Client: This site mixes exposed hydrophobic side chains with clustered carboxylates, so a binder must cover greasy surface without stranding charges away from water. How does a nanobody manage that on 2-hydroxy-3-keto-5-methylthiopentenyl-1-phosphate phosphatase from Synechococcus elongatus?

The target: MADRTPAQAVFCDFDGTITTEDTFVRVLEAFAPEAWAAVCDDLFAFRISLRQSIRQVMATIPCDRLPEMQALVATYPVRSGFVELLDDLEARNIPFYVVSGGLRCLVEAVLHPWRSRLAGLYAAEVDLSGPTIQVYSDFESDQELVAKVQVLDKVGASQAIAIGDSITDVNLGMAADLVFARPHLADYLRDRGKQSLPWDSFHDVRQELQRRWSRH

The starting nanobody: QVQLVESGGGMVQPGGSLRLSCAASGFTFSSYVMSWVRRAPGKGPEWVSTISDRGGITSYADSVKGRFTISRDNAKNTLYLQMNSLKPEDTALYYCTAIRLKDLPFGYEGYDYWGQGTQVTVSS

This is the structural model for those sequences.
Amino acid sequence: MADRTPAQAVFCDFDGTITTEDTFVRVLEAFAPEAWAAVCDDLFAFRISLRQSIRQVMATIPCDRLPEMQALVATYPVRSGFVELLDDLEARNIPFYVVSGGLRCLVEAVLHPWRSRLAGLYAAEVDLSGPTIQVYSDFESDQELVAKVQVLDKVGASQAIAIGDSITDVNLGMAADLVFARPHLADYLRDRGKQSLPWDSFHDVRQELQRRWSRH
Amino acid sequence: QVQLVESGGGMVQPGGSLRLSCAASGFTFSSYVMSWVRRAPGKGPEWVSTISDRGGITSYADSVKGRFTISRDNAKNTLYLQMNSLKPEDTALYYCTAIRLKDLPFGYEGYDYWGQGTQVTVSS
């Protein structure tokens, strides 16, 4: 059996967590500005969900624009302490998973230098067989493009550590044993009776994990 | 530590103009979608206008289109609402709010940041 249930595993969101900016929004603005603006009217008026918005706008973008989109997102740096966190986790054989509502091809463009250091990367996929980009996900639920809890359940770690920043991480945070949350995620979890740990950079995450690891 | 402080309200006659400001601190202003919401006496909150984090996309309630203009200055961490051709129906307490785009659908659940409001009164 090649798979082993790890004692600990980290499940980390991408946009707004690993990156400080929402790189997906930057792509929509750059490559489909009119479609994005039209969808934002509906989104701001709550006539359409963010998931539906993403699908509609991506479907207006020709498939041959994808390398340019990847080049754009690759210009965005990762949040301070990310590489050092990976170093700390590797030293303890703790797998690191990226769970994103964004597009795998875009997430991988940013994370290319560290791709081999990730135990897994779960994100929405694209179908490029037609003239425009079509978005889909193997982990999609009725309400979510990528159901992050399904990834957590698949891995089955004895202690699941979640790192996130937004409402899209609430279900993952409720299911995890330990949660690092930025505002507003911390507020959503608190109202649901779940405690979380504050963080601003991955150095904050590292400091807290090192403190916990040093207790025997 | 998050602060949103509205100013620029006051009393004005119908047809007049006012410019509201909202000074923000304690968060990365340029990463947040900003909105104006108003509450008239005896009524619930009414969305007025929203501006994207970079300022390139604006949206307005039908009742204010063509009369109000939302803008932001990310270097000064300040949101604005230019209100022209004011009507008695615009009388309300005006709040600025902040939320990230991916949290926007939950802003109705009260998780966005809110200021204390600035009063606008339009009467003859």
């Amino acid at each position: 059996m090649a798979d082993r249930t790890p004692a600990q595993a980290v499940f980390c969101d991408f946009d707004g967590t690993i990156t400080t900016e929402d790189t997906f929004v930057r792509v929509l603005e750059a490559f489909a500005p009119e479609a994005w603006a039209a969808v934002c009217d509906d989104l701001f008026a709550f006539r359409i969900s963010l998931r539906q918005s993403i699908r509609q706008v991506m479907a207006t973008i020709p498939c041959d624009r994808l390398p340019e989109m990847q080049a754009l997102v690759a210009t965005y740096p990762v949040r301070s302490g990310f590489v050092e966190l990976l170093d700390d986790l590797e030293a303890r054989n703790i797998p690191f998973y990226v769970v994103s509502g964004g597009l795998r091809c875009l997430v991988e463009a940013v994370l290319h230098p560290w791709r081999s250091r990730l135990a897994g990367l779960y994100a929405a996929e694209v179908d490029l067989s037609g003239p425009t980009i079509q978005v889909y996900s193997d982990f999609e639920s009725d309400q979510e493009l990528v159901a992050k809890v399904q990834v957590l359940d698949k891995v089955g770690a004895s202690q699941a550590i979640a790192i996130g920043d937004s409402i899209t991480d609430v279900n993952l945070g409720m299911a995890a044993d330990l949660v690092f949350a930025r505002p507003h995620l911390a507020d959503y979890l608190r109202d649901r009776g779940k405690q979380s740990l504050p963080w601003d950079s991955f150095h904050d995450v590292r400091q807290e994990l090192q403190r916990r690891w040093s207790r025997h | 530590q998050v602060q949103l402080v509205e100013s620029g309200g006051g009393m004005v006659q119908p047809g007049g103009s006012l410019r509201l400001s909202c000074a923000a601190s304690g968060f990365t202003f340029s990463s947040y979608v900003m909105s104006w919401v108003r509450r008239a006496p005896g009524k619930g909150p009414e969305w007025v206008s929203t501006i994207s984090d970079r300022g390139g996309i604006t949206s307005y309630a039908d009742s204010v289109k063509g009369r109000f203009t939302i803008s932001r200055d990310n270097a000064k961490n300040t949101l604005y609402l230019q209100m022209n051709s004011l009507k008695p129906e615009d009388t309300a307490l005006y709040y600025c709010t902040a939320i990230r785009l991916k949290d926007l659908p939950f802003g109705y659940e009260g998780y966005d940041y809110w200021g204390q409001g600035t009063q606008v009164t339009v009467s003859s």

Consultant: All structures and binding outcomes here are predicted, not measured. Numbering is sequential along each chain, with no antibody scheme. Initially, binder V33, T50 and L104 gather around target F44, while R100 and K102 in the binder's CDR3 loop pair with target aspartates.

Client: What does R54Y+D103G do?

Consultant: Computed binding drops sharply, leaving no reliable pose. Tyrosine cannot keep arginine's salt bridge to target E21, and glycine removes a side chain lying against target S166, I167 and Y188. Either loss could matter.

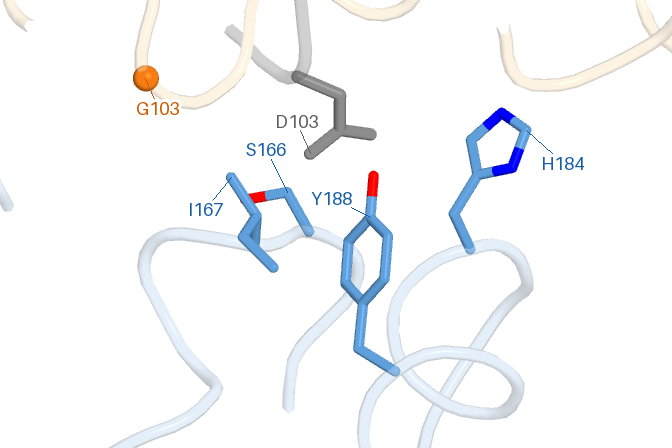
D103G on the earlier pose near target S166, I167 and Y188, with the old side chain gray, the new orange and target residues blue. Here and below, any dashes link polar atoms that lie close in one sampled model; the description keeps to bonds found in a majority of the models.

Client: And R100G+D103V?

Consultant: It goes far down too, with no dependable placement. Glycine gives up the salt bridge to target D165 and hydrogen bonds to the D165 and P183 backbones, while valine removes a polar group beside target S166.

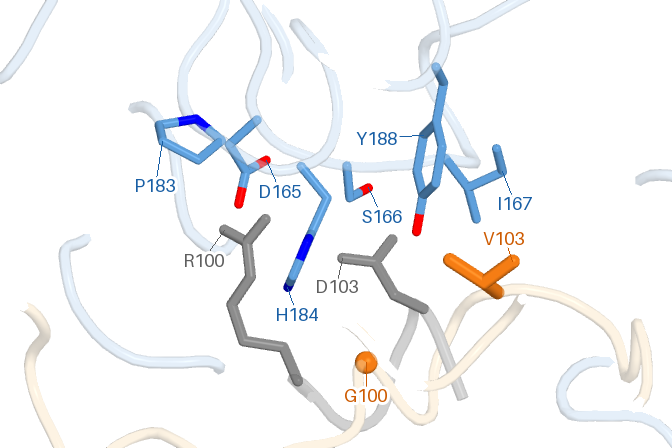
R100G+D103V on the earlier pose, near target D165, S166 and P183.

Client: What about D53R+S59R in CDR2?

Consultant: Computed binding falls steeply, and the pose is uncertain. Binder D53 sits near the like charge of target E29, so arginine looks reasonable there. But binder S59 hydrogen-bonds to target D41 and touches F44, where arginine may be too bulky.

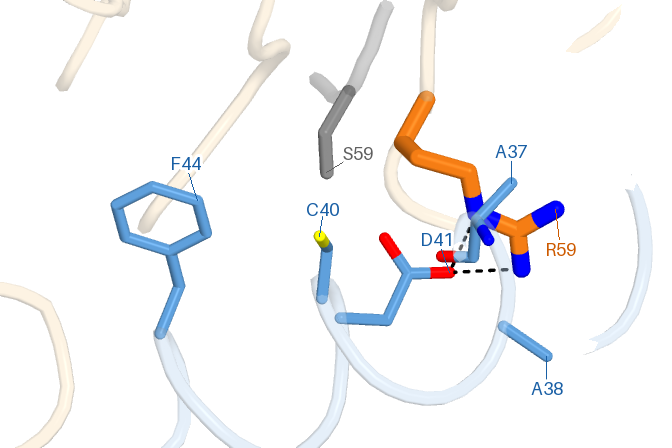
S59R beside target C40, D41 and F44.

Client: How does Y32H+K102P fare?

Consultant: This mutant loses a great deal of computed binding and has no trustworthy pose. Binder Y32 only grazes target H184, whereas K102 forms salt bridges to target D13 and D165. Proline removes that charge and may distort the loop.

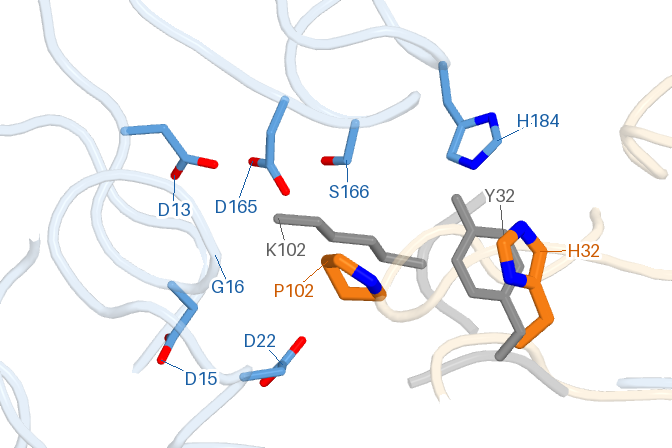
Y32H+K102P with target D13, D165 and H184.

Client: And K102M+P105L?

Consultant: Computed binding goes up, making this the best design so far. Lysine's salt bridges disappear, but both new side chains rest on target L50, whereas proline merely brushes target F46. The pose shifts, bringing binder W47 against target D41, F44 and A45. Added hydrophobic contact plausibly helps, though neither change can take sole credit.

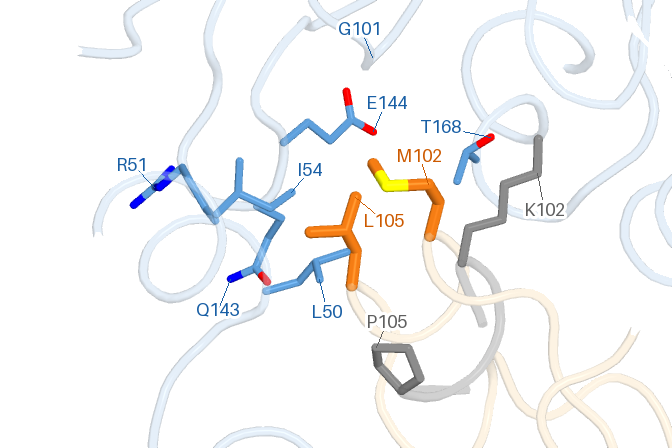
K102M+P105L near target L50, I54 and Q143.

Client: Building on that, what about T50V+D112Y?

Consultant: Computed binding goes down a long way. Valine still touches target F44 but lacks threonine's hydroxyl, and tyrosine only skims target H184, where aspartate sits snugly. The binder moves, losing its new W47 contacts.

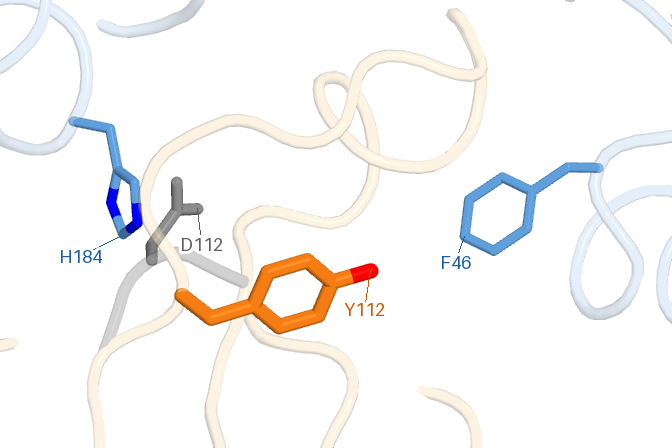
D112Y near target F46 and H184, with the old binder overlaid on the new pose.

Client: What happens with L105G+G110D?

Consultant: Computed binding holds about level, so neither change is kept. Glycine gives up target L50 while aspartate gains contact with target I167, perhaps an even trade.

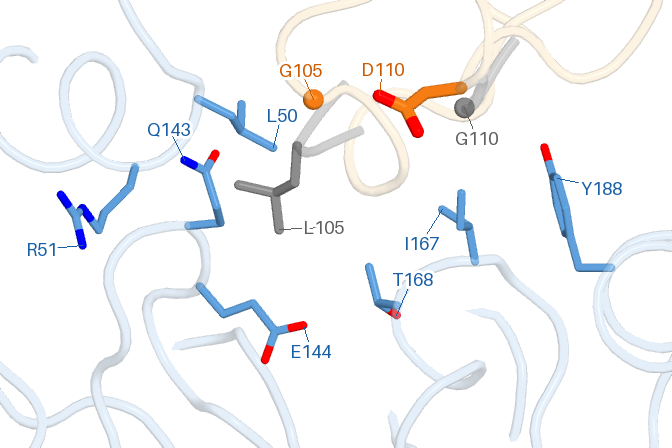
L105G+G110D with target L50, I167 and Y188.

Client: And E109I+D112L?

Consultant: Down goes computed binding. The binder loses E109's salt bridge to target R192 and D112's contact with target H184. Both replacements settle on target F46 in a shifted pose, so extra hydrophobic contact is apparently not enough.

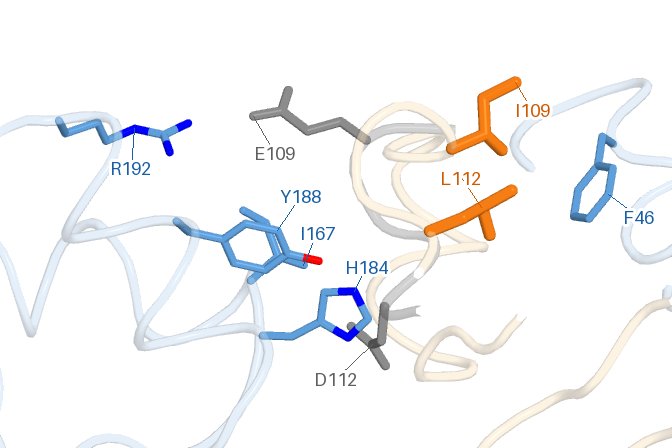
E109I+D112L among target F46, H184 and R192.

Client: What does D103Y do alone?

Consultant: It sends computed binding far down. Aspartate hydrogen-bonds to target S166; tyrosine bonds to the target I167 backbone instead, and the binder shifts, losing contacts at target C40 and D41. The ring probably fits poorly in a spot suited to a short polar group.

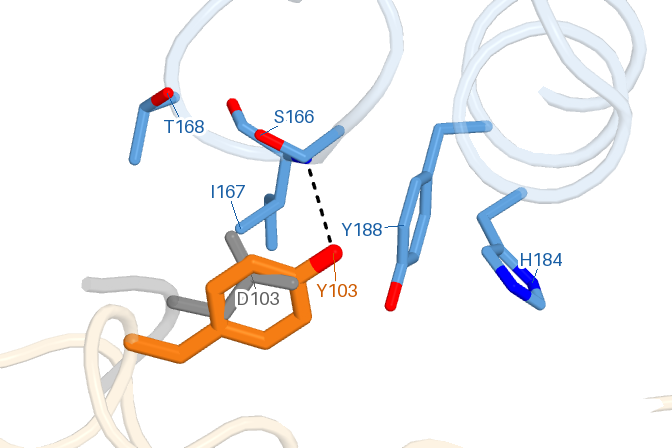
D103Y beside target S166 and I167.

Client: And G56S?

Consultant: Computed binding is essentially unchanged, and glycine stays. It has no steady target contact, and serine scarcely reaches target E29, suggesting a peripheral position.

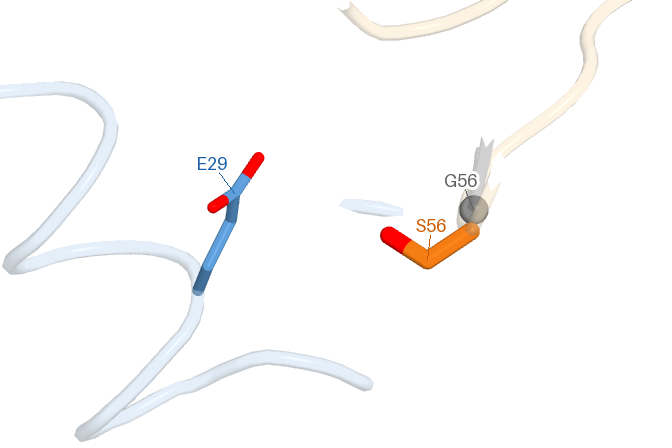
G56S near target E29.

Client: How about T50S+L105N?

Consultant: Computed binding rises, and both changes join the best design so far. Serine keeps threonine's contact with target F44. Asparagine, like leucine, lies against target L50, but adds a hydrogen bond to the target Q143 backbone. That bond may explain the gain, though the changes come together.

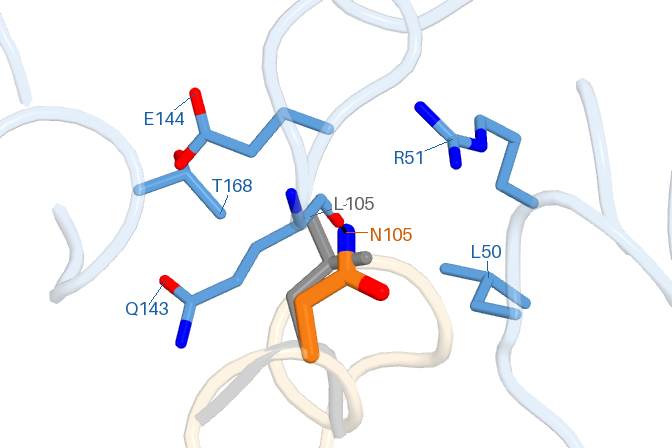
L105N with target L50 and Q143.

Client: From there, M102L+G110M?

Consultant: A large fall in computed binding follows. Binder M102 touches target F24, L50, I54 and G101, while branched leucine retains only L50. The new M110 engages target Y188, but neighboring binder E109 loses its backbone hydrogen bond there. Either change could be responsible.

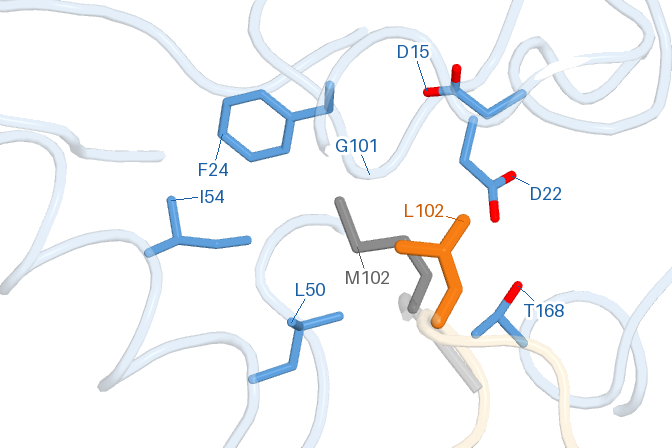
M102L among target F24, L50, I54 and G101.

Client: What about D112A?

Consultant: This change raises computed binding and is carried forward. Alanine stays against target H184 without aspartate's hydrogen bonds, and binder I57 and F106 gain contacts with target C40 and L145, respectively. The contacts don't fully explain the gain. Perhaps a small neutral group is cheaper to bury; the mutants with bulkier leucine or tyrosine here go down, albeit alongside other changes.

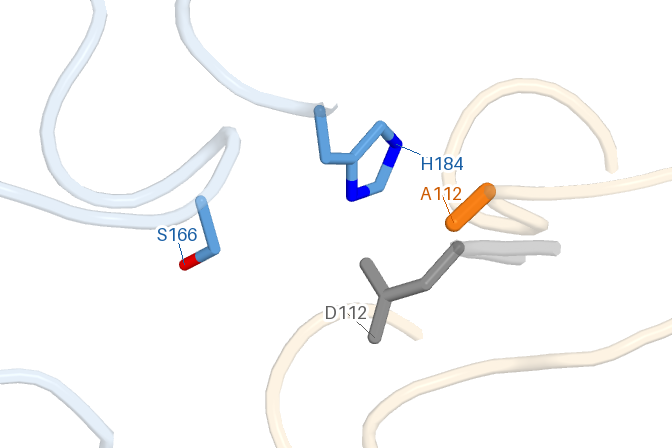
D112A beside target S166 and H184.

Client: And S59K+L101E?

Consultant: Computed binding plunges, and no convincing pose remains. Binder L101 lies on target V25 and W36, a greasy patch ill suited to a carboxylate. Lysine may also crowd the spot where serine meets target C40 and D41.

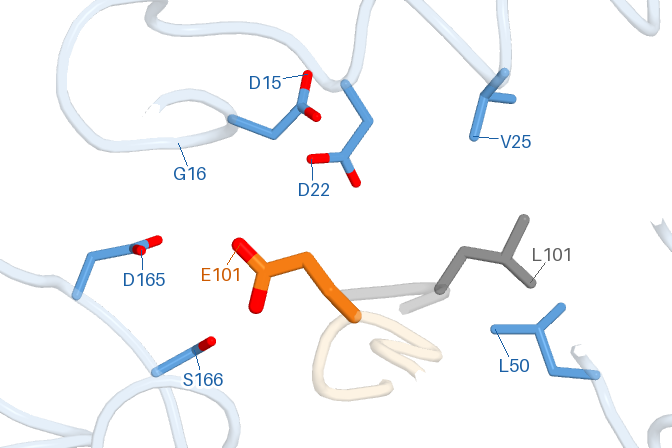
L101E on the earlier pose, near target D22, V25 and D165.

Client: What comes of R54L+M102Q?

Consultant: Computed binding hardly moves, so the best design so far stands. Leucine loses the salt bridge to target E21 but also the repulsion from target R26. Glutamine trades target L50 and I54 for S166, T168 and a hydrogen bond to the D15 backbone. These exchanges may cancel.

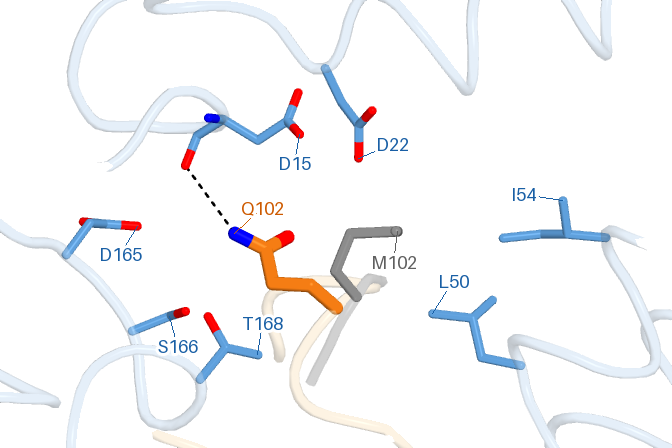
M102Q with target D15, L50, S166 and T168.

Client: And S50F+G107L?

Consultant: Computed binding goes down heavily. Binder position 50 still touches target F44, and 107 still only grazes target F46. However, binder V33 loses target F44, and binder S59 and Y60 lose target D41, suggesting that added bulk pries neighbors away.

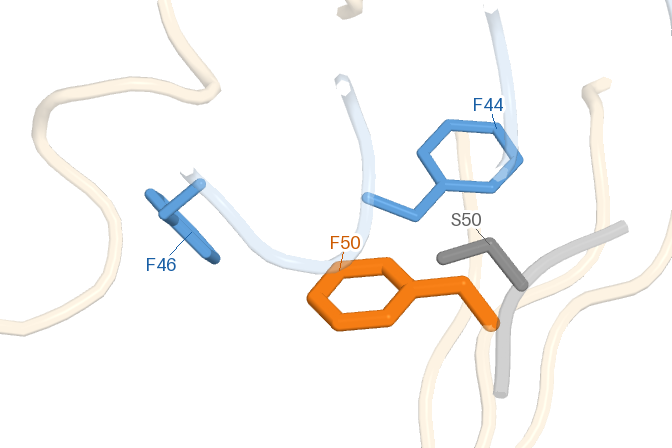
S50F beside target F44 and F46.

Client: Which design is best overall?

Consultant: The one carrying T50S+K102M+L105N+D112A as its accumulated changes, with position 105 having begun as proline. Its computed binding is far above the start's, and its interface is confidently predicted.

Its sequence: QVQLVESGGGMVQPGGSLRLSCAASGFTFSSYVMSWVRRAPGKGPEWVSSISDRGGITSYADSVKGRFTISRDNAKNTLYLQMNSLKPEDTALYYCTAIRLMDLNFGYEGYAYWGQGTQVTVSS

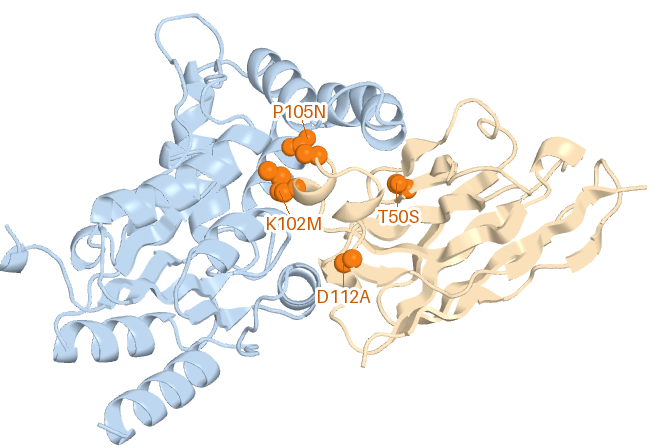
The final complex, with the target pale blue, the binder pale orange and side chains differing from the start as orange spheres.

Client: So what does this target want from a binder?

Consultant: The predictions favor hydrophobic cover with well-placed polar groups. Binder V33, W47 and L104 surround target F44, binder I57 and L101 cover target W36, and binder F106 meets target L145 and I167. Binder R100 pairs with target D165, and the short D103 hydrogen-bonds to target S166.

They also favor a flexible neutral side chain at binder 102, either methionine against target L50 and I54 or possibly glutamine, along with asparagine at 105 to reach the target backbone and small residues at 50, 59 and 112.

They disfavor tyrosine at binder 103. Less certainly, since the evidence comes from paired changes, they argue against bulk at those small positions, charge at 101, proline or leucine at 102, and removing R100.